# A nanobody against a HigA family antitoxin

The most distinctive residue of this site was one without a side chain: a loop glycine just past the end of a helix, its backbone open to a binder. It belonged to the target, a HigA family addiction module antitoxin from Lactobacillaceae. All structures and binding outcomes here were computed, and none was measured at the bench.

Target sequence: MLKNNIPTPKLSEILYEEFMVPLNVSIKMIARATNESTSIIQDILNDKKKITVNISTGLGKLFGVSPKYFFNIQNEIELRNTKYMSTTKTSIPKNKGMLVLIN

Starting nanobody: QVQLVESGGGLVQAGGTLKLSCAASGSISSFNIVAWYRQAPGKQRELVASITIGGNTIYADSVKGRFTISKDNAENTLYLRMNSLKPEDTAVYYCKAVRVLRYSPLSYWGQGTQVTVSS

Folding the sequences together gives this model.
């Protein structure tokens, strides 16, 4: 098993597991901070919608990071997934442990 | 290694006031979020209040209007002023500091300070 065939975490996993759960932040709090409906926030958490720069700005204010922090993470994950998929011929198994390894 | 040390807890009668302090061994201004949590016996630890590096605050609904979070970057200290205390506020209060690295926050916890509110 190659170490780098572990899937890159999804933005939704980072947002939920690394920010929302440890800080006890609800979907309602995010909806208010981003001026979006709770339905849109739920779609983001279910990987049905990508975040916009405006949503990233609200998340940055809420979590004390730069306005582009989450948007840049989203783009870097997508870029890595594109490069990884184009350079391999095997399916990438889903794995939630990657961030834990780098912590 | 960051160390957080809470103080200011104790026994107080209902309706009373306490001010909790959390002294950080490093620069508190470097943390993206600093926060107070509490845990009552037999209950899960819950967020009480948080303040971000940019000054945004969050309060649990149960403490809004009664508690105030603040920080003093020069003193490297996080505060929680608790007014109109109720027996339901009885818990161990924990200080938390969060530094966000590229993809992941790192959290540091204090040891806790007991607050007991008698009826």
């Amino acid at each position: 098993m190659l170490k780098n065939n572990i899937p890159t975490p999804k933005l939704s996993e980072i947002l939920y597991e690394e920010f929302m759960v440890p800080l006890n932040v609800s979907i309602k709090m995010i909806a208010r901070a981003t001026n979006e409906s709770t339905s849109i926030i739920q779609d983001i958490l279910n990987d049905k919608k990508k975040i916009t720069v405006n949503i990233s700005t609200g998340l940055g204010k809420l979590f004390g990071v730069s306005p582009k922090y989450f948007f840049n993470i989203q783009n870097e994950i997508e870029l890595r997934n594109t490069k990884y998929m184009s350079t391999t011929k095997t399916s990438i198994p889903k794995n939630k442990g990657m961030l834990v390894l780098i912590n | 290694q960051v160390q957080l040390v809470e103080s200011g807890g104790g026994l107080v009668q209902a309706g009373g006031t306490l001010k909790l302090s959390c002294a950080a061994s490093g620069s508190i201004s470097s943390f993206n979020i600093v926060a107070w949590y509490r845990q009552a016996p037999g209950k899960q630890r819950e967020l009480v209040a948080s303040i971000t590096i940019g000054g945004n605050t969050i309060y649990a609904d149960s403490v809004k209007g009664r508690f105030t979070i603040s920080k003093d970057n020069a003193e490297n200290t996080l505060y929680l002023r608790m007014n109109s205390l109720k027996p339901e506020d009885t818990a161990v209060y924990y200080c938390k500091a969060v530094r966000v690295l590229r993809y992941s926050p790192l959290s540091y916890w204090g040891q806790g300070t007991q607050v007991t509110v008698s009826s």

Numbering ran sequentially along each chain, with no antibody scheme. In the starting model, binder Asn32 of CDR1 hydrogen-bonded to the backbone of that glycine, Gly64, while Thr52 and Ile53 of CDR2 rested against it. Binder Ile33 lay on target Leu23 and Phe63, and binder Ile58 on target Met29. From the framework, Tyr37 bonded to the backbone of target Pro22, and Leu47 met target Asn24. CDR3 covered a mostly helical surface that included target Glu18, Phe19, Tyr69 and Arg80.

## The glycine loop and the helical face

The first mutant had valine in place of binder Thr52, and its predicted affinity was severely compromised. Threonine had sat against target Gly64, but with valine the nanobody could not be placed reliably. The two side chains are almost the same shape, so the likely cost was the loss of a polar group beside exposed backbone, although no hydrogen bond had been seen from the threonine.

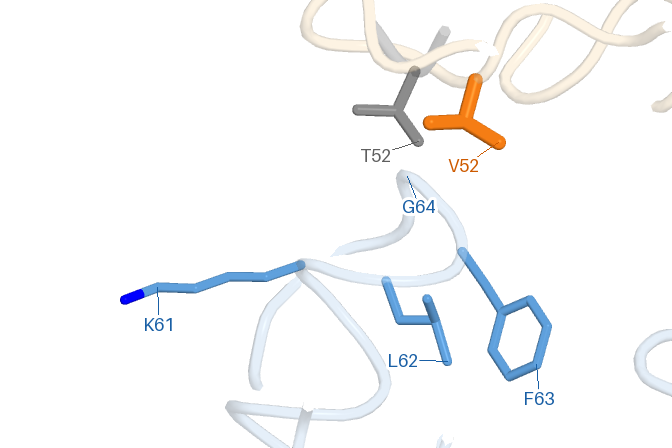
Valine in place of binder Thr52, with the old side chain gray, the new one orange, and target Lys61, Leu62, Phe63 and Gly64 blue. Throughout, dashed lines are the polar contacts of just the one model drawn; the text follows the consensus of the predictions, so the two can differ.

Tyrosine in place of binder Pro105 was set against the current lead, still the starting design, and the predicted advantage went to the lead. Proline had nestled against target Glu18 and Phe19. The mutant gave no trustworthy arrangement to inspect, but a large aromatic ring may have been more than this patch could accommodate.

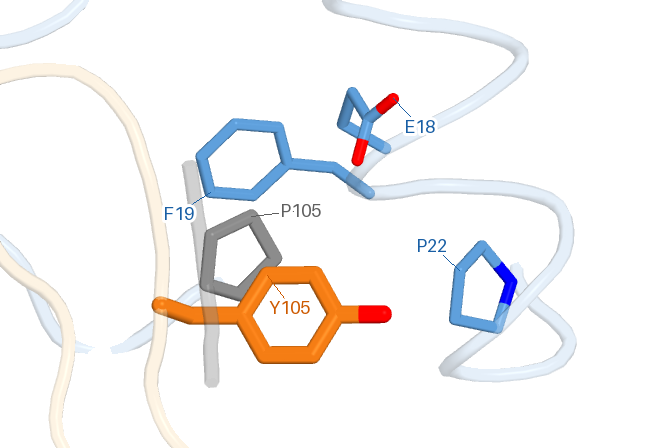
Tyrosine in place of binder Pro105, beside target Glu18, Phe19 and Pro22.

A double mutant, with isoleucine in place of binder Asn32 and glutamine in place of Tyr103, was expected to bind far worse than the current lead. Asn32 had bonded to the backbone of target Gly64, while Tyr103 had leaned on target Ile73 and Arg80 and hydrogen-bonded to Glu76 and Arg80. An isoleucine side chain cannot hydrogen-bond, and glutamine lacks a broad ring. With the docking uncertain, either substitution or both could have been responsible.

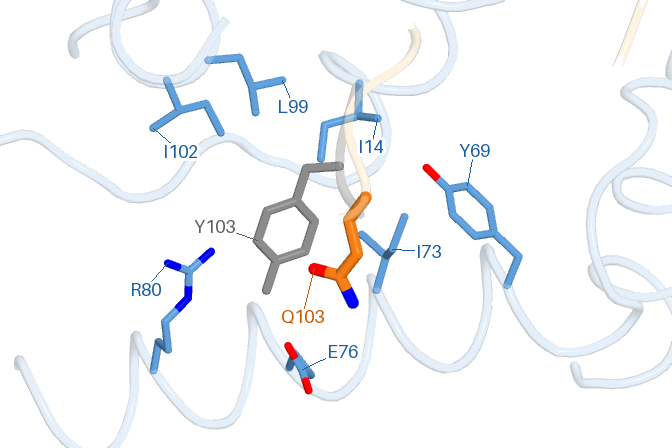
Glutamine in place of binder Tyr103, overlaid on the earlier pose near target Tyr69, Ile73, Glu76 and Arg80.

## CDR3 along target Tyr69

With asparagine in place of binder Arg102, predicted affinity was essentially unaltered, and the substitution was not kept. Both residues bonded to target Tyr69 through their backbone, which probably explained the tolerance. The binder also lost the Leu47 contact with target Asn24, the Ile58 contact with target Met29 and the Tyr103 bond to target Arg80, at no evident net cost.

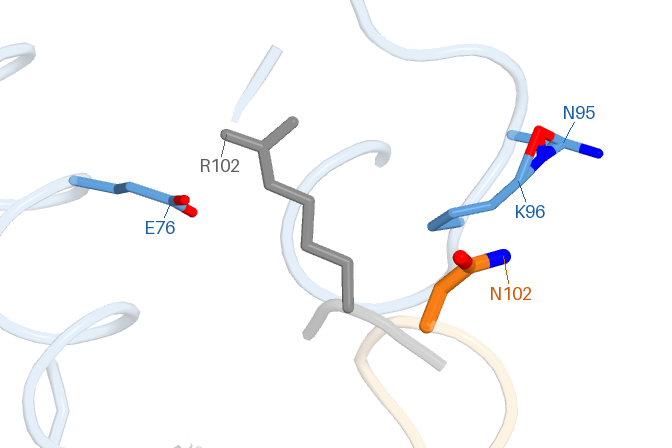
Asparagine in place of binder Arg102, with target Glu76, Asn95 and Lys96.

When glycine in place of binder Leu101 was compared with the current lead, the modelled advantage lay with the mutant, which became the new lead. Leucine had made a backbone hydrogen bond to target Tyr69, whereas glycine only grazed that residue. Binder Arg102 also lost its bond to Tyr69, and binder Tyr103 lost its packing against target Ile73 and its bond to Arg80. These contacts did not explain the gain. Perhaps glycine let the loop adopt a less strained shape.

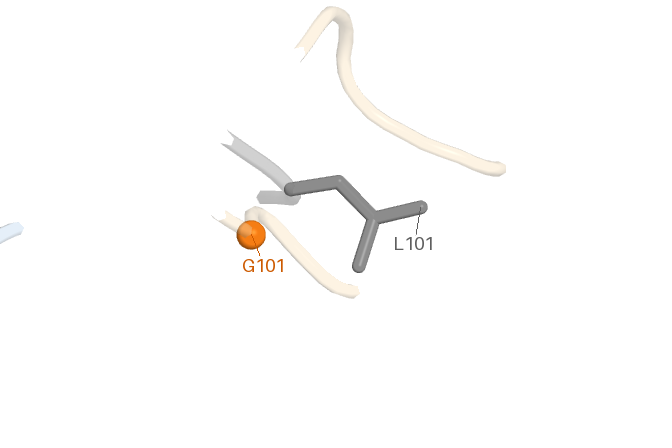
Glycine in place of binder Leu101, with no target residue near enough to draw.

Relative to this Gly101 lead, arginine in place of binder Val100 was predicted to bind far more weakly. Valine had fitted against target Val65 and Tyr69, and no dependable complex emerged with arginine. A long, charged side chain was presumably a poor match for that compact, largely nonpolar surface.

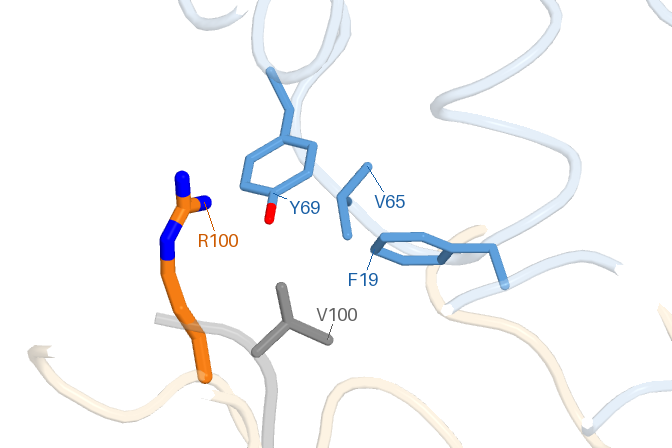
Arginine in place of binder Val100, overlaid on the earlier pose with target Phe19, Val65 and Tyr69.

## Nonpolar contacts and CDR1

Glycine in place of binder Ile58 sharply reduced the computed affinity. Isoleucine had lain against target Met29, and without it the binding mode became uncertain. Glycine offers nothing to cover a methionine and might also have loosened this stretch of CDR2. The latter seemed plausible because the Asn102 mutant had lost the same contact without a net penalty.

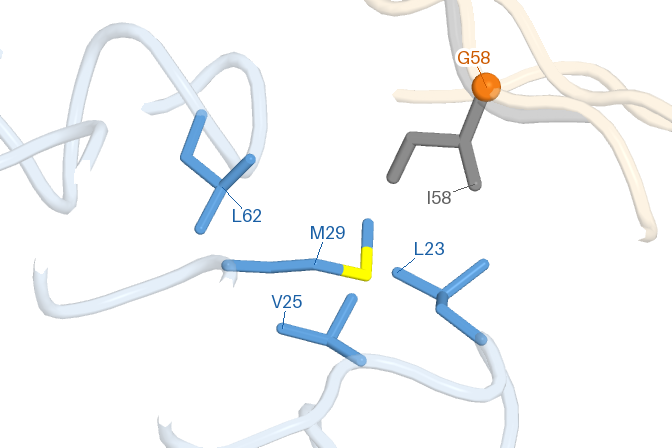
Glycine in place of binder Ile58, overlaid on the earlier pose with target Leu23, Val25, Met29 and Leu62.

Serine in place of binder Asn32 came together with lysine in place of Arg102, and the prediction favored the current lead by a wide margin. In the lead, Asn32 bonded to the backbone of target Gly64, while Arg102 only brushed target Tyr69. The mutant could not be positioned with confidence. Serine may have been too short to preserve the bond, but neither substitution was tested alone.

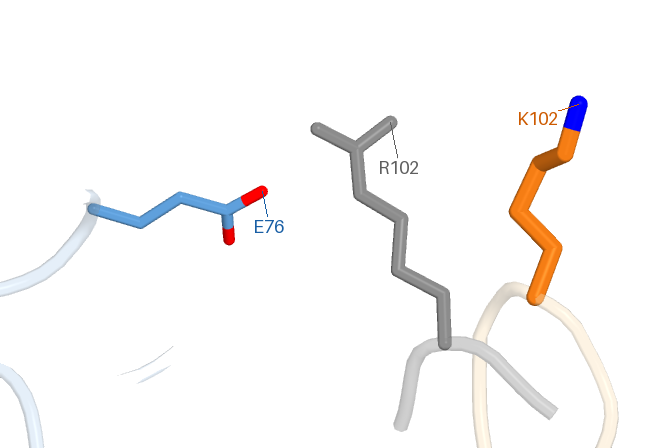
Lysine in place of binder Arg102, overlaid on the earlier pose near target Glu76.

Compared with the current lead, tyrosine in place of binder Val100 was expected to bind much worse. Valine's fit against target Val65 and Tyr69 gave way to an unreliable model. Since tyrosine is neutral, charge alone could not account for both this result and the arginine one, and excess bulk was the likelier common cause.

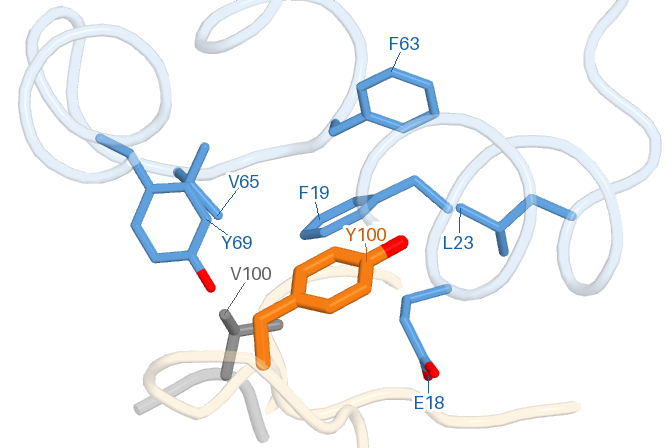
Tyrosine in place of binder Val100, among target Phe19, Leu23, Phe63, Val65 and Tyr69.

## The helix end and the CDR3 loop

With asparagine in place of binder Thr52 and arginine in place of Tyr103, predicted affinity was greatly improved, and both were carried forward. Asn52 retained threonine's contacts with target Phe63 and Gly64 and added hydrogen bonds to the backbone of Lys61 and Leu62. The last turn of a helix generally leaves carbonyl groups free, and an amide is well suited to cap them.

Binder Tyr103 had by then been only skimming target Tyr69, whereas Arg103 bonded to it through the backbone. The arginine also brought its positive charge close to target Arg80, a possible repulsion. This mutant alone could not apportion the credit.

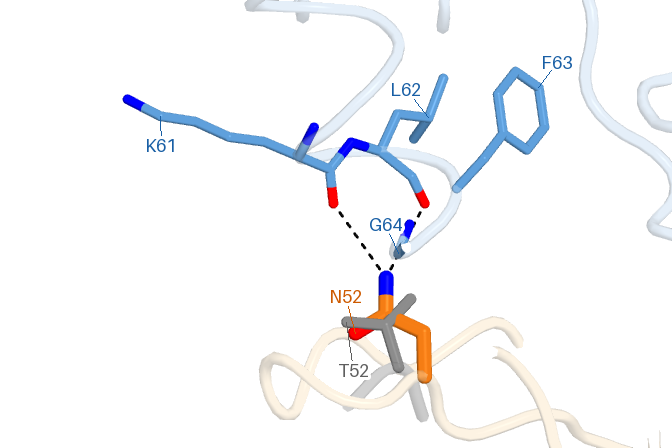
Asparagine in place of binder Thr52, beside target Lys61, Leu62, Phe63 and Gly64.

Proline in place of binder Val100 was weighed against the new lead, and the lead held a large computed advantage. Valine had still rested on target Val65 and Tyr69, and the mutant found no convincing placement. Proline is small and nonpolar, so bulk was probably not the only constraint here. Its ring restricts the backbone and removes an amide hydrogen, which may have distorted CDR3.

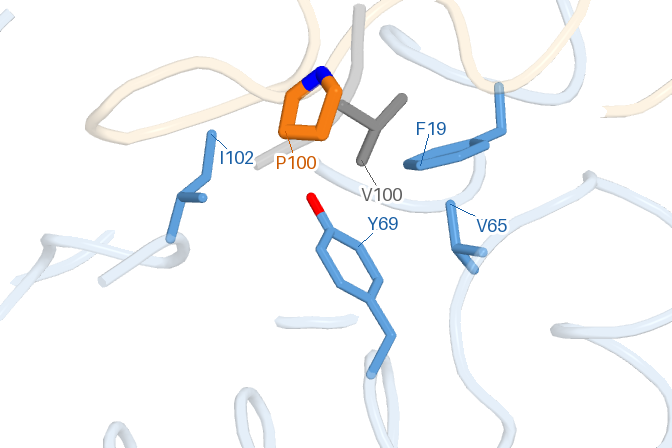
Proline in place of binder Val100, with target Phe19, Val65, Tyr69 and Ile102.

Relative to the current lead, tyrosine in place of binder Gly101 was modelled as a far weaker binder. Glycine had made only glancing contact with target Tyr69, and tyrosine made no consistent contact with the target. Glycine had now outperformed both leucine and tyrosine, suggesting that this position served loop geometry more than packing.

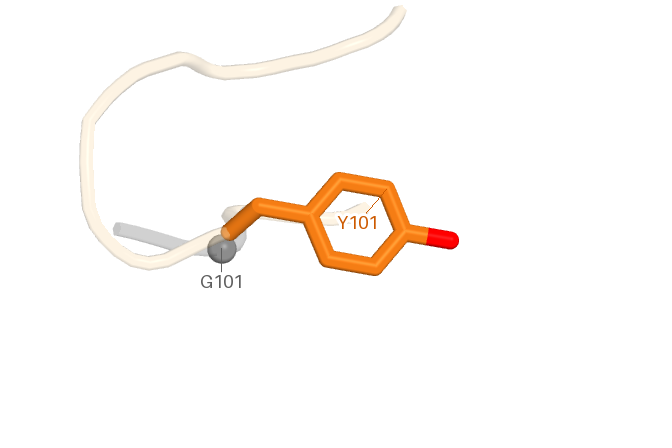
Tyrosine in place of binder Gly101, with the old binder overlaid on the new pose and no target residue near enough to draw.

For phenylalanine in place of binder Ile53, expected affinity was badly compromised. Isoleucine had lain against target Gly64, and the mutant's orientation was too doubtful to interpret. The rigid ring may have prevented the close approach of CDR2 that the glycine allowed.

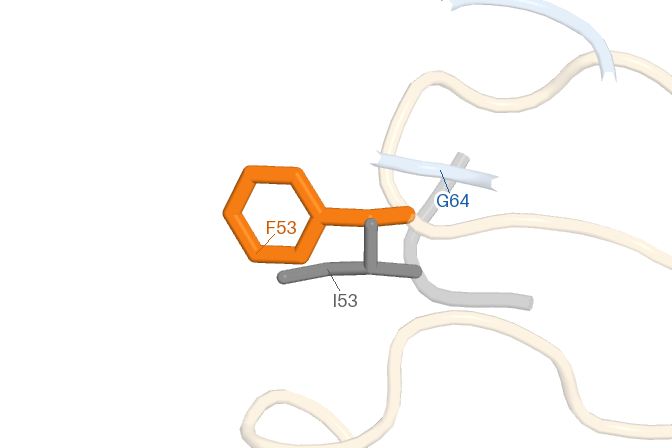
Phenylalanine in place of binder Ile53, next to target Gly64.

Threonine in place of binder Asn52 restored the original residue, and the predicted advantage went heavily to the current lead. Threonine still touched target Phe63 and Gly64, but the bonds to the backbone of Lys61 and Leu62 disappeared, as did the backbone bond from binder Arg103 to target Tyr69. Because Arg103 was retained, this mutant isolated Asn52 as a major contributor. Its amide apparently reached backbone groups that threonine was too short for and valine could not bond to.

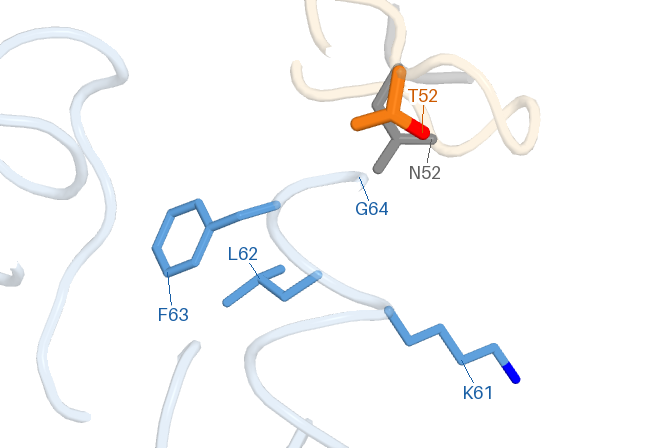
Threonine in place of binder Asn52, beside target Lys61, Leu62, Phe63 and Gly64.

## The patch at target Glu18 and Phe19

Alanine in place of binder Pro105 was predicted to bind far less well than the current lead. Proline had covered target Glu18 and Phe19, whereas alanine scarcely reached Glu18. Binder Arg103 gained a salt bridge with target Glu76 and lost its backbone bond to Tyr69. The new ion pair evidently did not compensate, and a methyl group was probably too small for the patch.

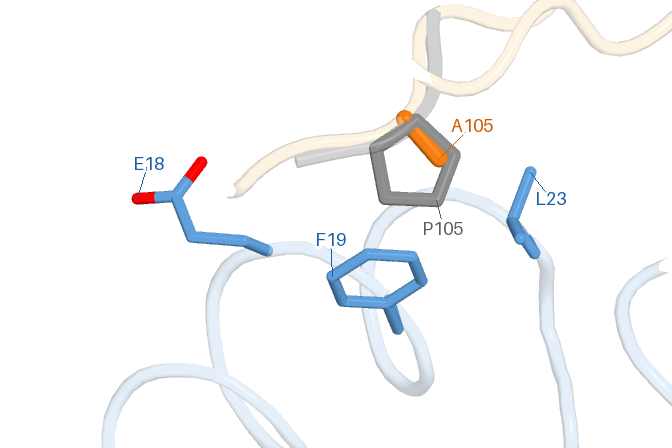
Alanine in place of binder Pro105, with the old binder overlaid on the new pose near target Glu18, Phe19 and Leu23.

With isoleucine in place of binder Pro105, computed affinity improved, and the mutant became the lead. Like proline, isoleucine sat against target Glu18 and Phe19, and the gain came even though binder Arg103 lost its backbone bond to target Tyr69. The contact partners alone did not explain it. A branched aliphatic side chain may have filled the space best, with alanine too small and tyrosine, tried in the starting design, too large.

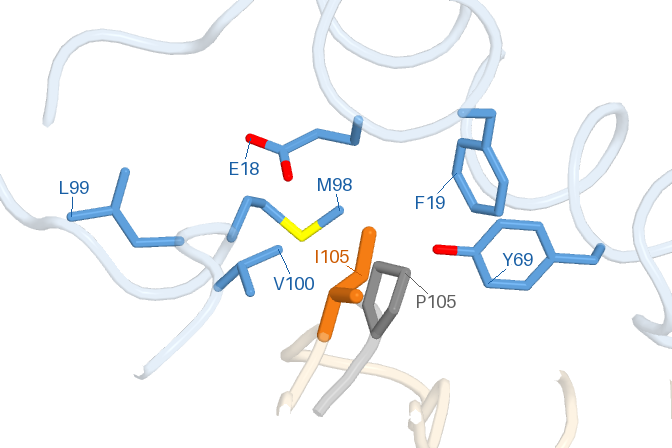
Isoleucine in place of binder Pro105, among target Glu18, Phe19, Tyr69, Met98 and Leu99.

## The interface as a whole

The best design overall had asparagine in place of Thr52, glycine in place of Leu101, arginine in place of Tyr103 and isoleucine in place of Pro105. Its interface was modelled with confidence, and it was predicted to bind far better than the starting nanobody.

Final nanobody: QVQLVESGGGLVQAGGTLKLSCAASGSISSFNIVAWYRQAPGKQRELVASINIGGNTIYADSVKGRFTISKDNAENTLYLRMNSLKPEDTAVYYCKAVRVGRRSILSYWGQGTQVTVSS

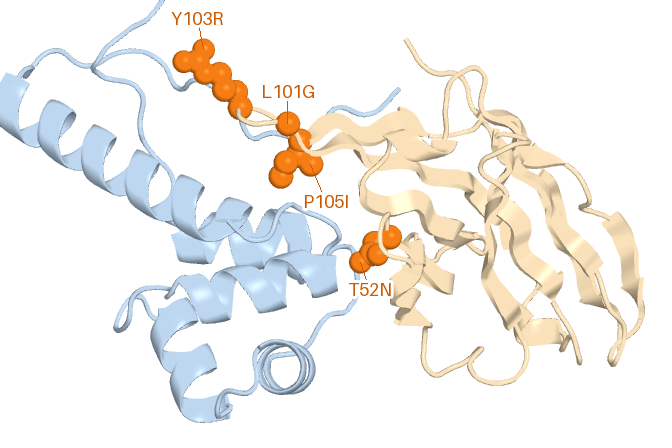
The whole final complex, with the target pale blue, the binder pale orange and the side chains that differ from the start as orange spheres.

The predictions favored a binder that met the target's exposed backbone with polar side chains. The clearest case was binder Asn52, bonding to target Lys61 and Leu62. In the final model, binder Asn56, Asn32 and Tyr37 also bonded to the backbone of target Leu62, Gly64 and Pro22, respectively, though none was varied alone.

Around those bonds, the predictions favored medium-sized, branched aliphatic residues: binder Ile53 on target Gly64, Ile58 on target Met29, Val100 on target Phe19, Val65 and Tyr69, and Ile105 on target Glu18 and Phe19. Glycine was preferred at binder position 101, and position 102 tolerated asparagine. Binder Arg103, close to a like charge, had no separately established benefit. The substitutions to avoid, as modelled, were aromatic rings at binder positions 53, 100, 101 and 105, arginine or proline at 100, threonine or valine at 52, and very small residues at 58 or 105.